The antibody covered a largely helical surface of a FecR/PupR family sigma factor regulator from an unclassified Pseudomonas. This surface combined a group of arginines, a short loop with accessible backbone, and a helix face of mixed polar and aliphatic side chains.

Target sequence: MNSQPSPPTFERDQQALDWWTRLRSDDVTAHERNTFELWRLDPLNTNVYKKCRDALALARTARSFAQNPHVC

Starting Fv: VH: QVHLVQSGSELKKPGASVKVSCKASGYTLTGFFIKWVRQAPGQGLEWMGWINTETGEPAYAQGFTGRFVFSLDTSVDTAFLEISSLKTEDTGIYYCATEELVKDEEEGEWGLDYAVWGRGTLVTVSS VL: QSVLTQPPSASGTPGQSVNISCSGSSSNIGSNDVYWYQQLPGTAPKLLIYRDNRRPSGVPDRFSGSKSDTSASLAISGLRSEDEADYYCATLDSSLRGWLFGGGTKLTVL

Structure prediction before any mutation:
Amino acid sequence: MNSQPSPPTFERDQQALDWWTRLRSDDVTAHERNTFELWRLDPLNTNVYKKCRDALALARTARSFAQNPHVC
Amino acid sequence: QVHLVQSGSELKKPGASVKVSCKASGYTLTGFFIKWVRQAPGQGLEWMGWINTETGEPAYAQGFTGRFVFSLDTSVDTAFLEISSLKTEDTGIYYCATEELVKDEEEGEWGLDYAVWGRGTLVTVSS
Amino acid sequence: QSVLTQPPSASGTPGQSVNISCSGSSSNIGSNDVYWYQQLPGTAPKLLIYRDNRRPSGVPDRFSGSKSDTSASLAISGLRSEDEADYYCATLDSSLRGWLFGGGTKLTVL
């Protein structure tokens, strides 16, 4: 097996970062937030988003790491 | 600020039906979920399910997939819970609940507070 | 079956602190944000804590929330007689694909 994340894992990581970024915009709508809630009813998505949020919260005190998708 | 106004108490006989209303006031209902929560006398809170106010699609908790129907009339910002073939064990208080978007000051994330509750509708099912 | 387990009762005297526990699993508390509600007799639940440890506006800072692994705790310091109520934890459960409430804790202030 190659060392790269499998396509489903990489897609979840990217989706989590996209949601993390989107949910911090000042024009987020209730529809978008609830679409996110439906997305994270999948346990794999829940886990990935939690890891992403925790990692980016930590990296936020270290500033420059928050822009890197690999942090998720 | 969102307020949820629920219809008044109901006294019913077994086998009848009841329809509880939940009207959003001071806010447009669409774009949020409406949760339904039951509380039997002397018991705790029990999630019954929710309805997506954008699509009208309901989802029901296990145990609530039969006689319980969630619906909407978005023209009057009102959600409904209908219970058919009422049983005495359906006696209880039925709450509707929803949420507002809240920005987290520390993380900057727009999240949901799940803070908005109706006052509840008492449904009594008695012979 | 997924359950959030709370002690059925708790007590304290005015001025003391009390903790109310909420025990769950990886599918609920371990993966999702925890909410706490206060229910005074004859009233609807009122949100005390959202997203594990955040207080809504108007909730005093003597109420605090925390979690570790699959357990959560509501701490109430400086107990007052008006704190006598039922307290519920709540969270999403990924395996049930829905909300889950704890069984509730009746707090008595002696």

Antibody residues carry HC or LC for the heavy or light chain, residues without that prefix belong to the target, and numbering is sequential along each chain. All structures and binding outcomes here came from computation, and none was measured.

In the starting model, the first reference, CDR-H3 lay against target L23 to E37 and reached Y49 and R60. CDR-H1 and CDR-H2 followed the helix from A30 to L41, while the light chain met L41, P43, N47 and R53.

## Variant 1: HC E109M

HC E109M, in CDR-H3, ranked far worse than the reference. The glutamate had formed salt bridges with target R24 and R33, hydrogen-bonded to Y49 and rested against L23 and R24. With methionine, the complex could not be modelled reliably. Methionine offers similar length without the charge, so the carboxylate between the arginines was probably what mattered.

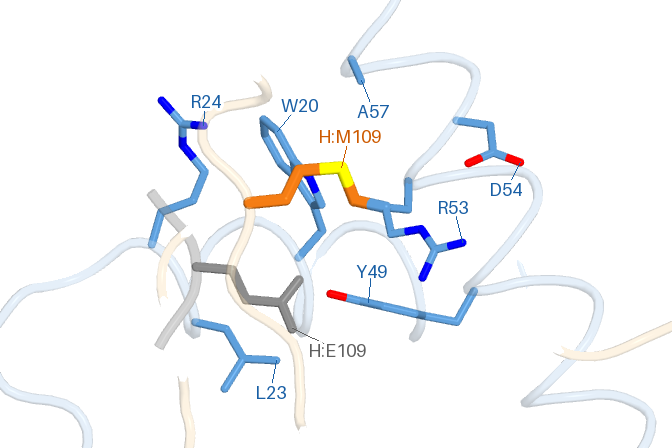
HC E109M with target residues including R24, Y49 and R53, the old side chain in gray, the new one in orange and the target in blue. Each close-up shows one of several predicted models, with close polar atoms joined by dashes; a bond that most other predictions lack is treated as absent in the text.

## Variant 2: LC N32D

Computed binding went down with LC N32D, in CDR-L1. The asparagine had only grazed target R40 and T46, whereas the aspartate formed a salt bridge with R40. That gain did not explain the result, although the cost of stripping water from a carboxylate may have outweighed it.

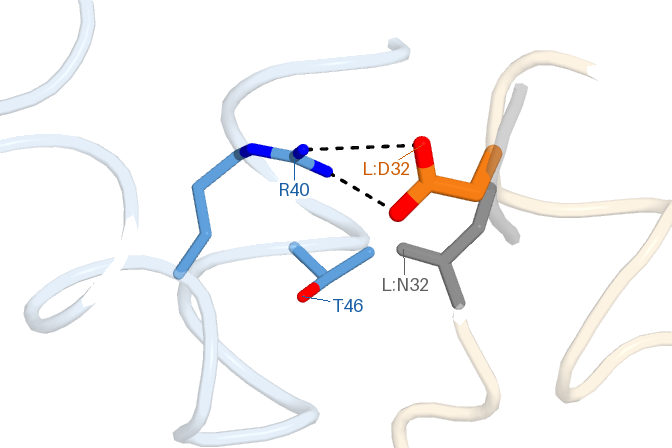
LC N32D beside target R40 and T46.

## Variant 3: HC L112F

HC L112F, in CDR-H3, ranked better and became the reference. Leucine had lain against target R33 and E37, and phenylalanine extended that contact to A30 and N34. The broad ring seemed to suit this helix face because it could span successive turns.

Elsewhere, HC L101 gained contact with V28, HC E109 a salt bridge with R53, and LC S94 a hydrogen bond to T46. HC K103 lost its salt bridge with D26, and HC E109 its packing against L23.

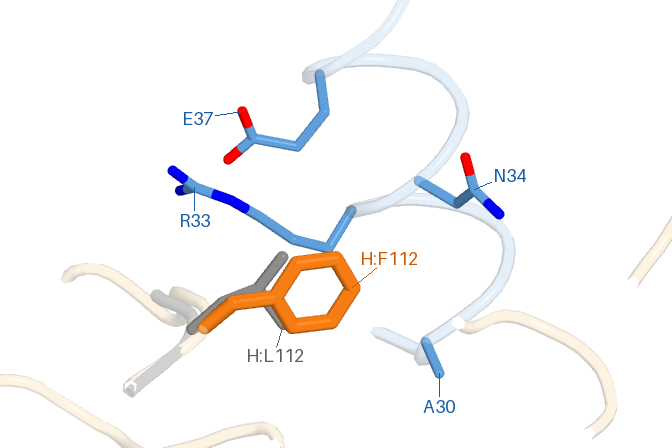
HC L112F with target A30, R33, N34 and E37.

## Variant 4: LC G30L

The CDR-L1 substitution LC G30L was predicted to be tolerated, without a gain, and was not kept. Glycine and leucine alike only brushed target K50, so the added hydrophobic bulk apparently found little to bury itself against.

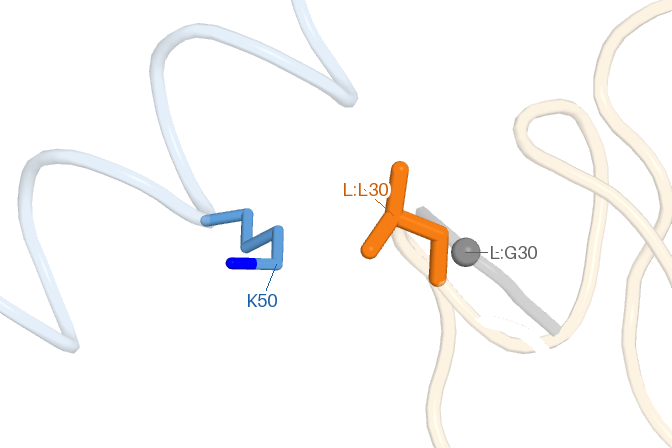
LC G30L near target K50.

## Variant 5: HC G108D

The predicted effect of HC G108D was strongly negative. This CDR-H3 position made only marginal contact with target L23 and R24 in either form. Its neighbour HC E109, however, lost the hydrogen bond to Y49 and the salt bridge with R53 while regaining contact with L23. Glycine may have allowed a backbone shape that positioned the glutamate, something an extra negative charge could not replace even near arginines.

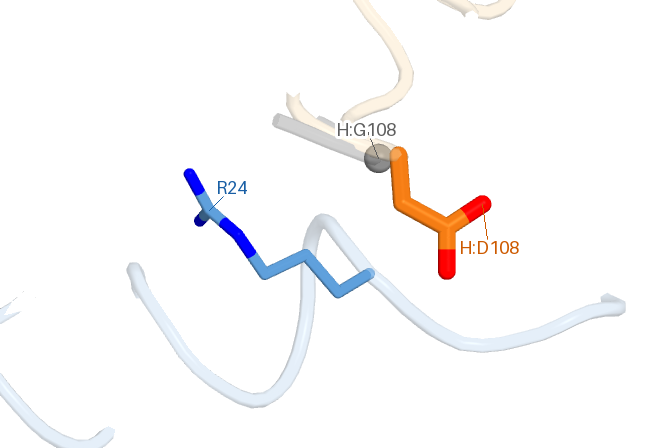
HC G108D next to target R24.

## Variant 6: HC K103Y

HC K103Y scored far below the reference. This CDR-H3 lysine no longer had a consistent target contact, yet the tyrosine variant gave no dependable binding geometry. Direct contacts did not account for this; an effect on the loop's own conformation was one possibility.

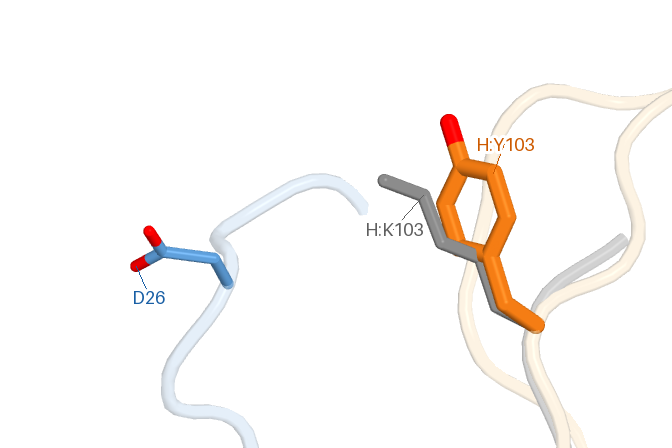
HC K103Y with target D26.

## Variant 7: HC Y114F

HC Y114F, also in CDR-H3, was predicted to be severely damaging. The tyrosine had scarcely reached target E37, but without its hydroxyl the antibody could not be placed with confidence. So slight a contact was a poor explanation, and the hydroxyl may instead have supported the antibody's own structure.

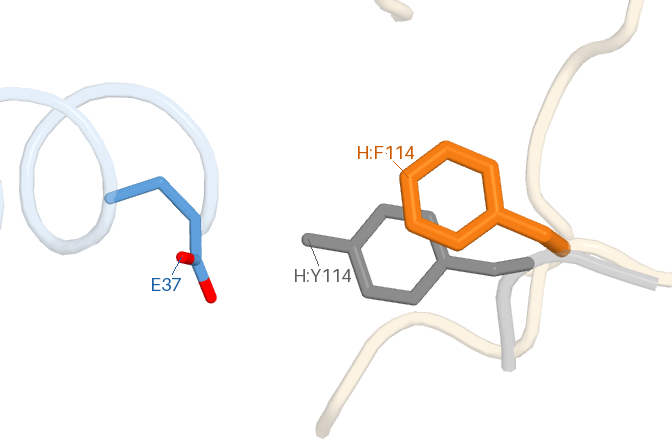
HC Y114F near target E37.

## Variant 8: HC F33P

Computed binding fell sharply with HC F33P. The CDR-H1 phenylalanine had rested on target N34 and L38, and no reliable complex emerged with proline. Proline both removes the aromatic surface and constrains the backbone, and either could have contributed.

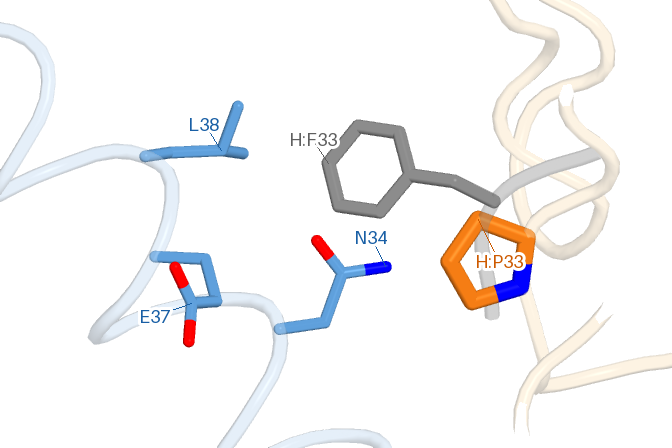
HC F33P laid onto the earlier design's pose, with target N34, E37 and L38.

## Variant 9: LC R97N

LC R97N, in CDR-L3, ranked about level with the reference and was not carried forward. Arginine had leaned on target L41, while the shorter asparagine only skimmed L41 and D42. This particular contact with L41 therefore appeared dispensable.

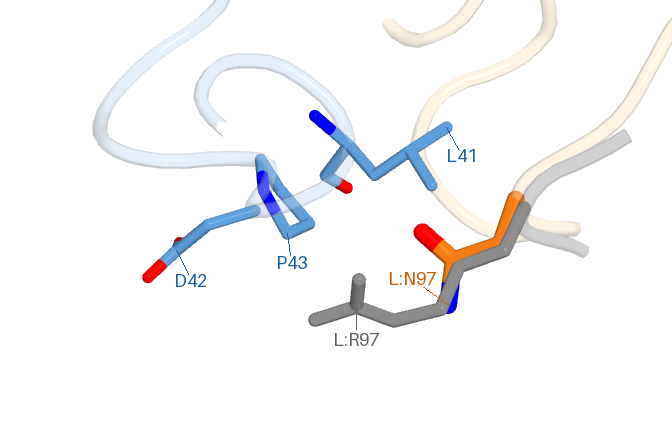
LC R97N beside target L41, D42 and P43.

## Variant 10: HC W110D

The CDR-H3 substitution HC W110D ranked far worse. Tryptophan had made a backbone-to-backbone hydrogen bond with target L23, bonded to the backbone of S25 and covered V28, while its own backbone also bonded to R33. The aspartate variant had no trustworthy bound model. Although aspartate could in principle make the same main-chain bonds, the large indole was probably needed to seat this segment against the target loop.

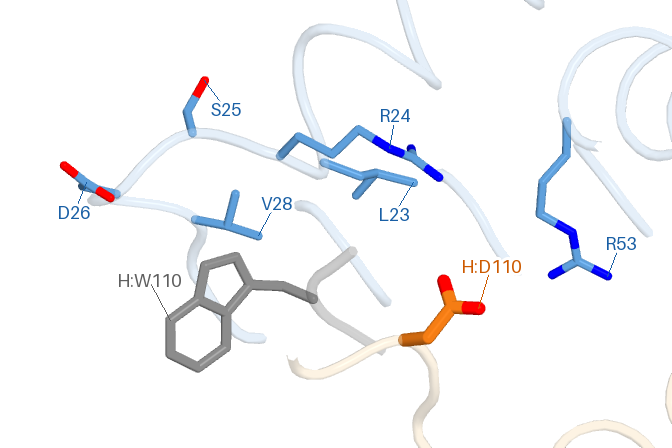
HC W110D laid onto the earlier design's pose, with target L23 to D26, V28 and R53.

## Variant 11: LC S94N

Computed binding was essentially unchanged by LC S94N, and the serine stayed. Asparagine preserved this CDR-L3 position's hydrogen bond to target T46 but gave up the packing against P43. HC K103 regained its salt bridge with D26 and LC N32 hydrogen-bonded to R40, while HC E109 lost its bridge to R53. These exchanges may have roughly cancelled.

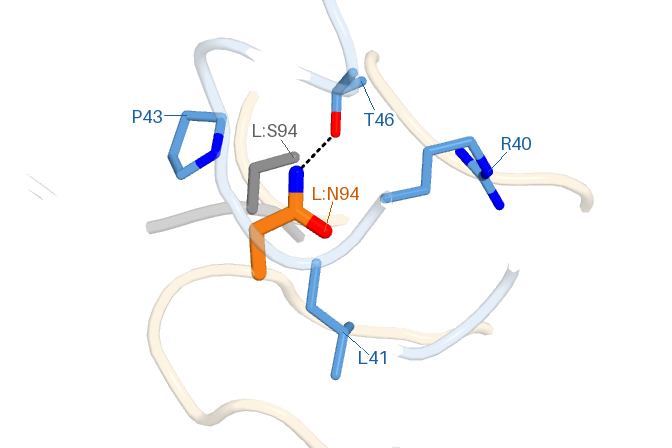
LC S94N with target R40, L41, P43 and T46.

## Variant 12: HC F112I

HC F112I had a large negative predicted effect. Isoleucine retained contact with target R33 but lost A30, N34 and E37, and renewed packing of HC E109 against L23 did not compensate. Hydrophobicity alone seemed insufficient here, since a compact, beta-branched side chain did not spread along the helix as the ring had.

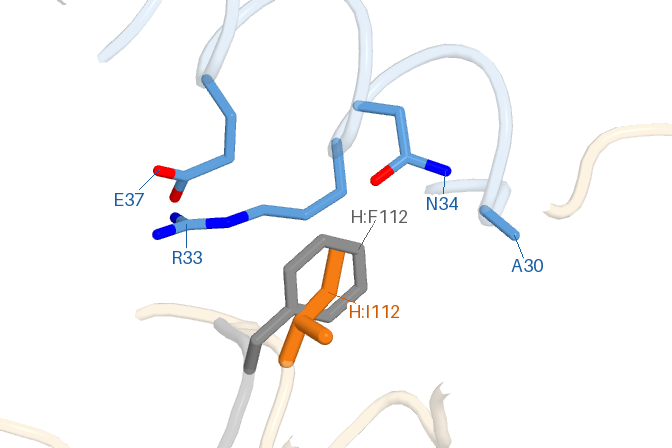
HC F112I with target A30, R33, N34 and E37.

## Variant 13: HC L101P

With HC L101P, the design scored far below the reference. Leucine had nestled against target V28, T29 and R33, where the loop enters the helix, and proline left the binding mode uncertain. The likely costs were the lost aliphatic contact and a backbone constraint early in CDR-H3, which this variant could not separate.

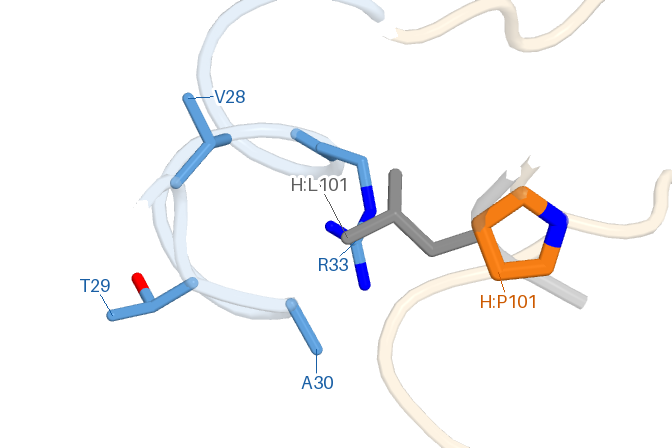
HC L101P beside target V28, T29, A30 and R33.

## Variant 14: HC F32T

HC F32T, in CDR-H1, was predicted to be advantageous and joined HC L112F in the reference. Phenylalanine had touched target A30, whereas threonine made only glancing contact with N34. HC N52 in CDR-H2 gained a hydrogen bond to N34, and LC R51 came near the like-charged R24. The benefit was probably indirect, with the smaller residue perhaps letting the neighbouring loop settle against the helix.

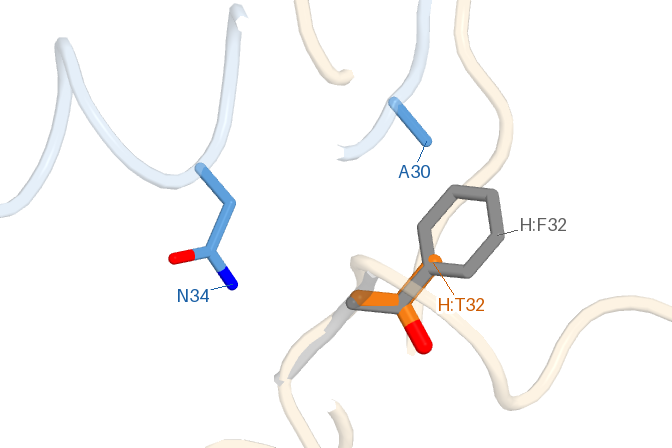
HC F32T near target A30 and N34.

## Variant 15: HC G111V

Computed binding went up with HC G111V, which was added to the reference. Glycine had hardly met target R33, while valine packed against it, plausibly adding nonpolar cover to an arginine already held by the adjacent CDR-H3 residues.

The electrostatic changes were mixed. LC R51 was no longer close to R24, but LC R54 approached the like-charged R53, and HC E109 lost its salt bridge with R53. That bridge was evidently not required for a better ranking.

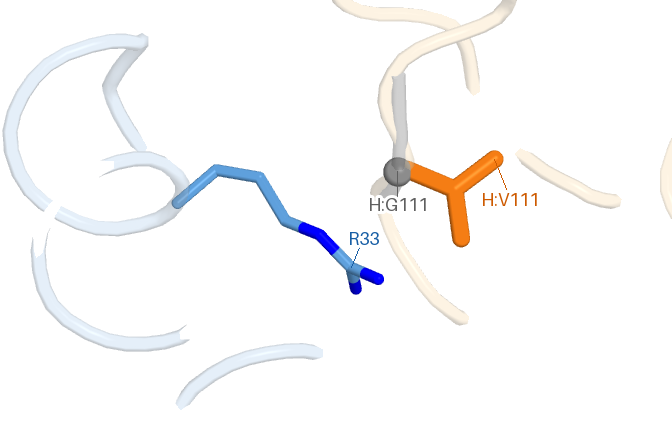
HC G111V beside target R33.

## Variant 16: HC F112Q

HC F112Q ranked worse than the reference. Like isoleucine earlier, glutamine kept only the packing against target R33. HC F33 also lost contact with E37, although the backbone of HC E107 gained a hydrogen bond to R60. Leucine, isoleucine and glutamine had each covered less of the helix and scored below phenylalanine, which pointed to the breadth of the ring as the useful property.

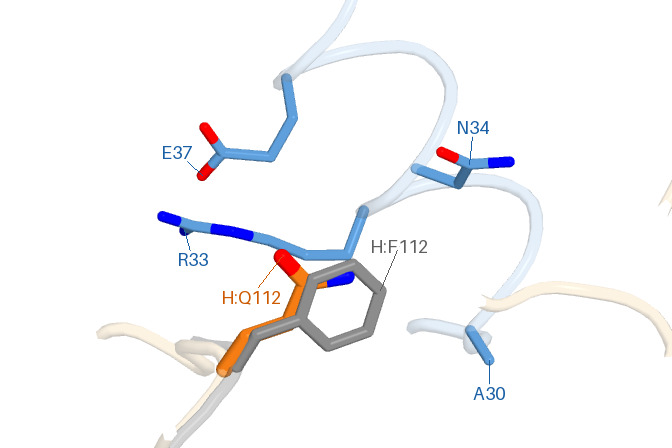
HC F112Q with target A30, R33, N34 and E37.

## The best design and what the target favored

The best design carried HC F32T/G111V/L112F, ranked far better than the start and had a confidently predicted interface.

Its sequence: VH: QVHLVQSGSELKKPGASVKVSCKASGYTLTGTFIKWVRQAPGQGLEWMGWINTETGEPAYAQGFTGRFVFSLDTSVDTAFLEISSLKTEDTGIYYCATEELVKDEEEGEWVFDYAVWGRGTLVTVSS VL: QSVLTQPPSASGTPGQSVNISCSGSSSNIGSNDVYWYQQLPGTAPKLLIYRDNRRPSGVPDRFSGSKSDTSASLAISGLRSEDEADYYCATLDSSLRGWLFGGGTKLTVL

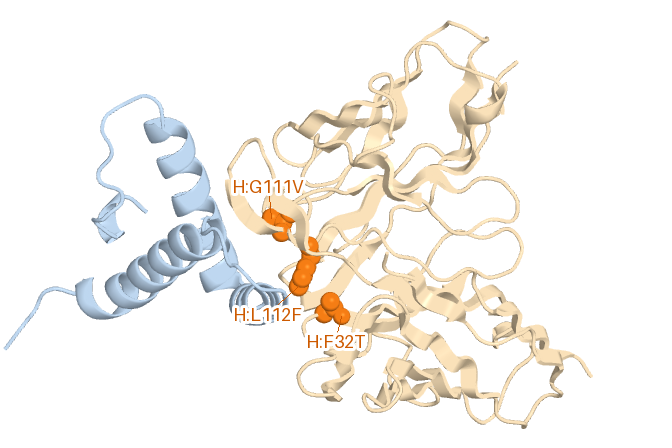
The whole final complex, with the target in pale blue, the antibody in pale orange and the side chains of HC F32T/G111V/L112F as orange spheres.

The predictions favored an interface carried by CDR-H3. They called for a carboxylate at HC 109 to join target R24, R33 and Y49, and a tryptophan at HC 110 against the segment from L23 to V28. HC E107 added salt bridges to R24 and R53 in the final model, though it was never varied. Around R33 and along its helix, the preference was for nonpolar packing: leucine at HC 101, valine at HC 111, and phenylalanine at HC 112 and HC 33. At HC 32, the smaller threonine was preferred to the ring.

The predictions disfavored proline at HC 33 or HC 101, the non-aromatic residues tried at HC 112, and aspartate at HC 108 or LC 32 despite nearby target arginines. They also favored keeping HC G108, HC K103 and HC Y114, whose sparse contacts understated their sensitivity. LC 30, LC 94 and LC 97 accepted the substitutions tried, with no gain in predicted binding.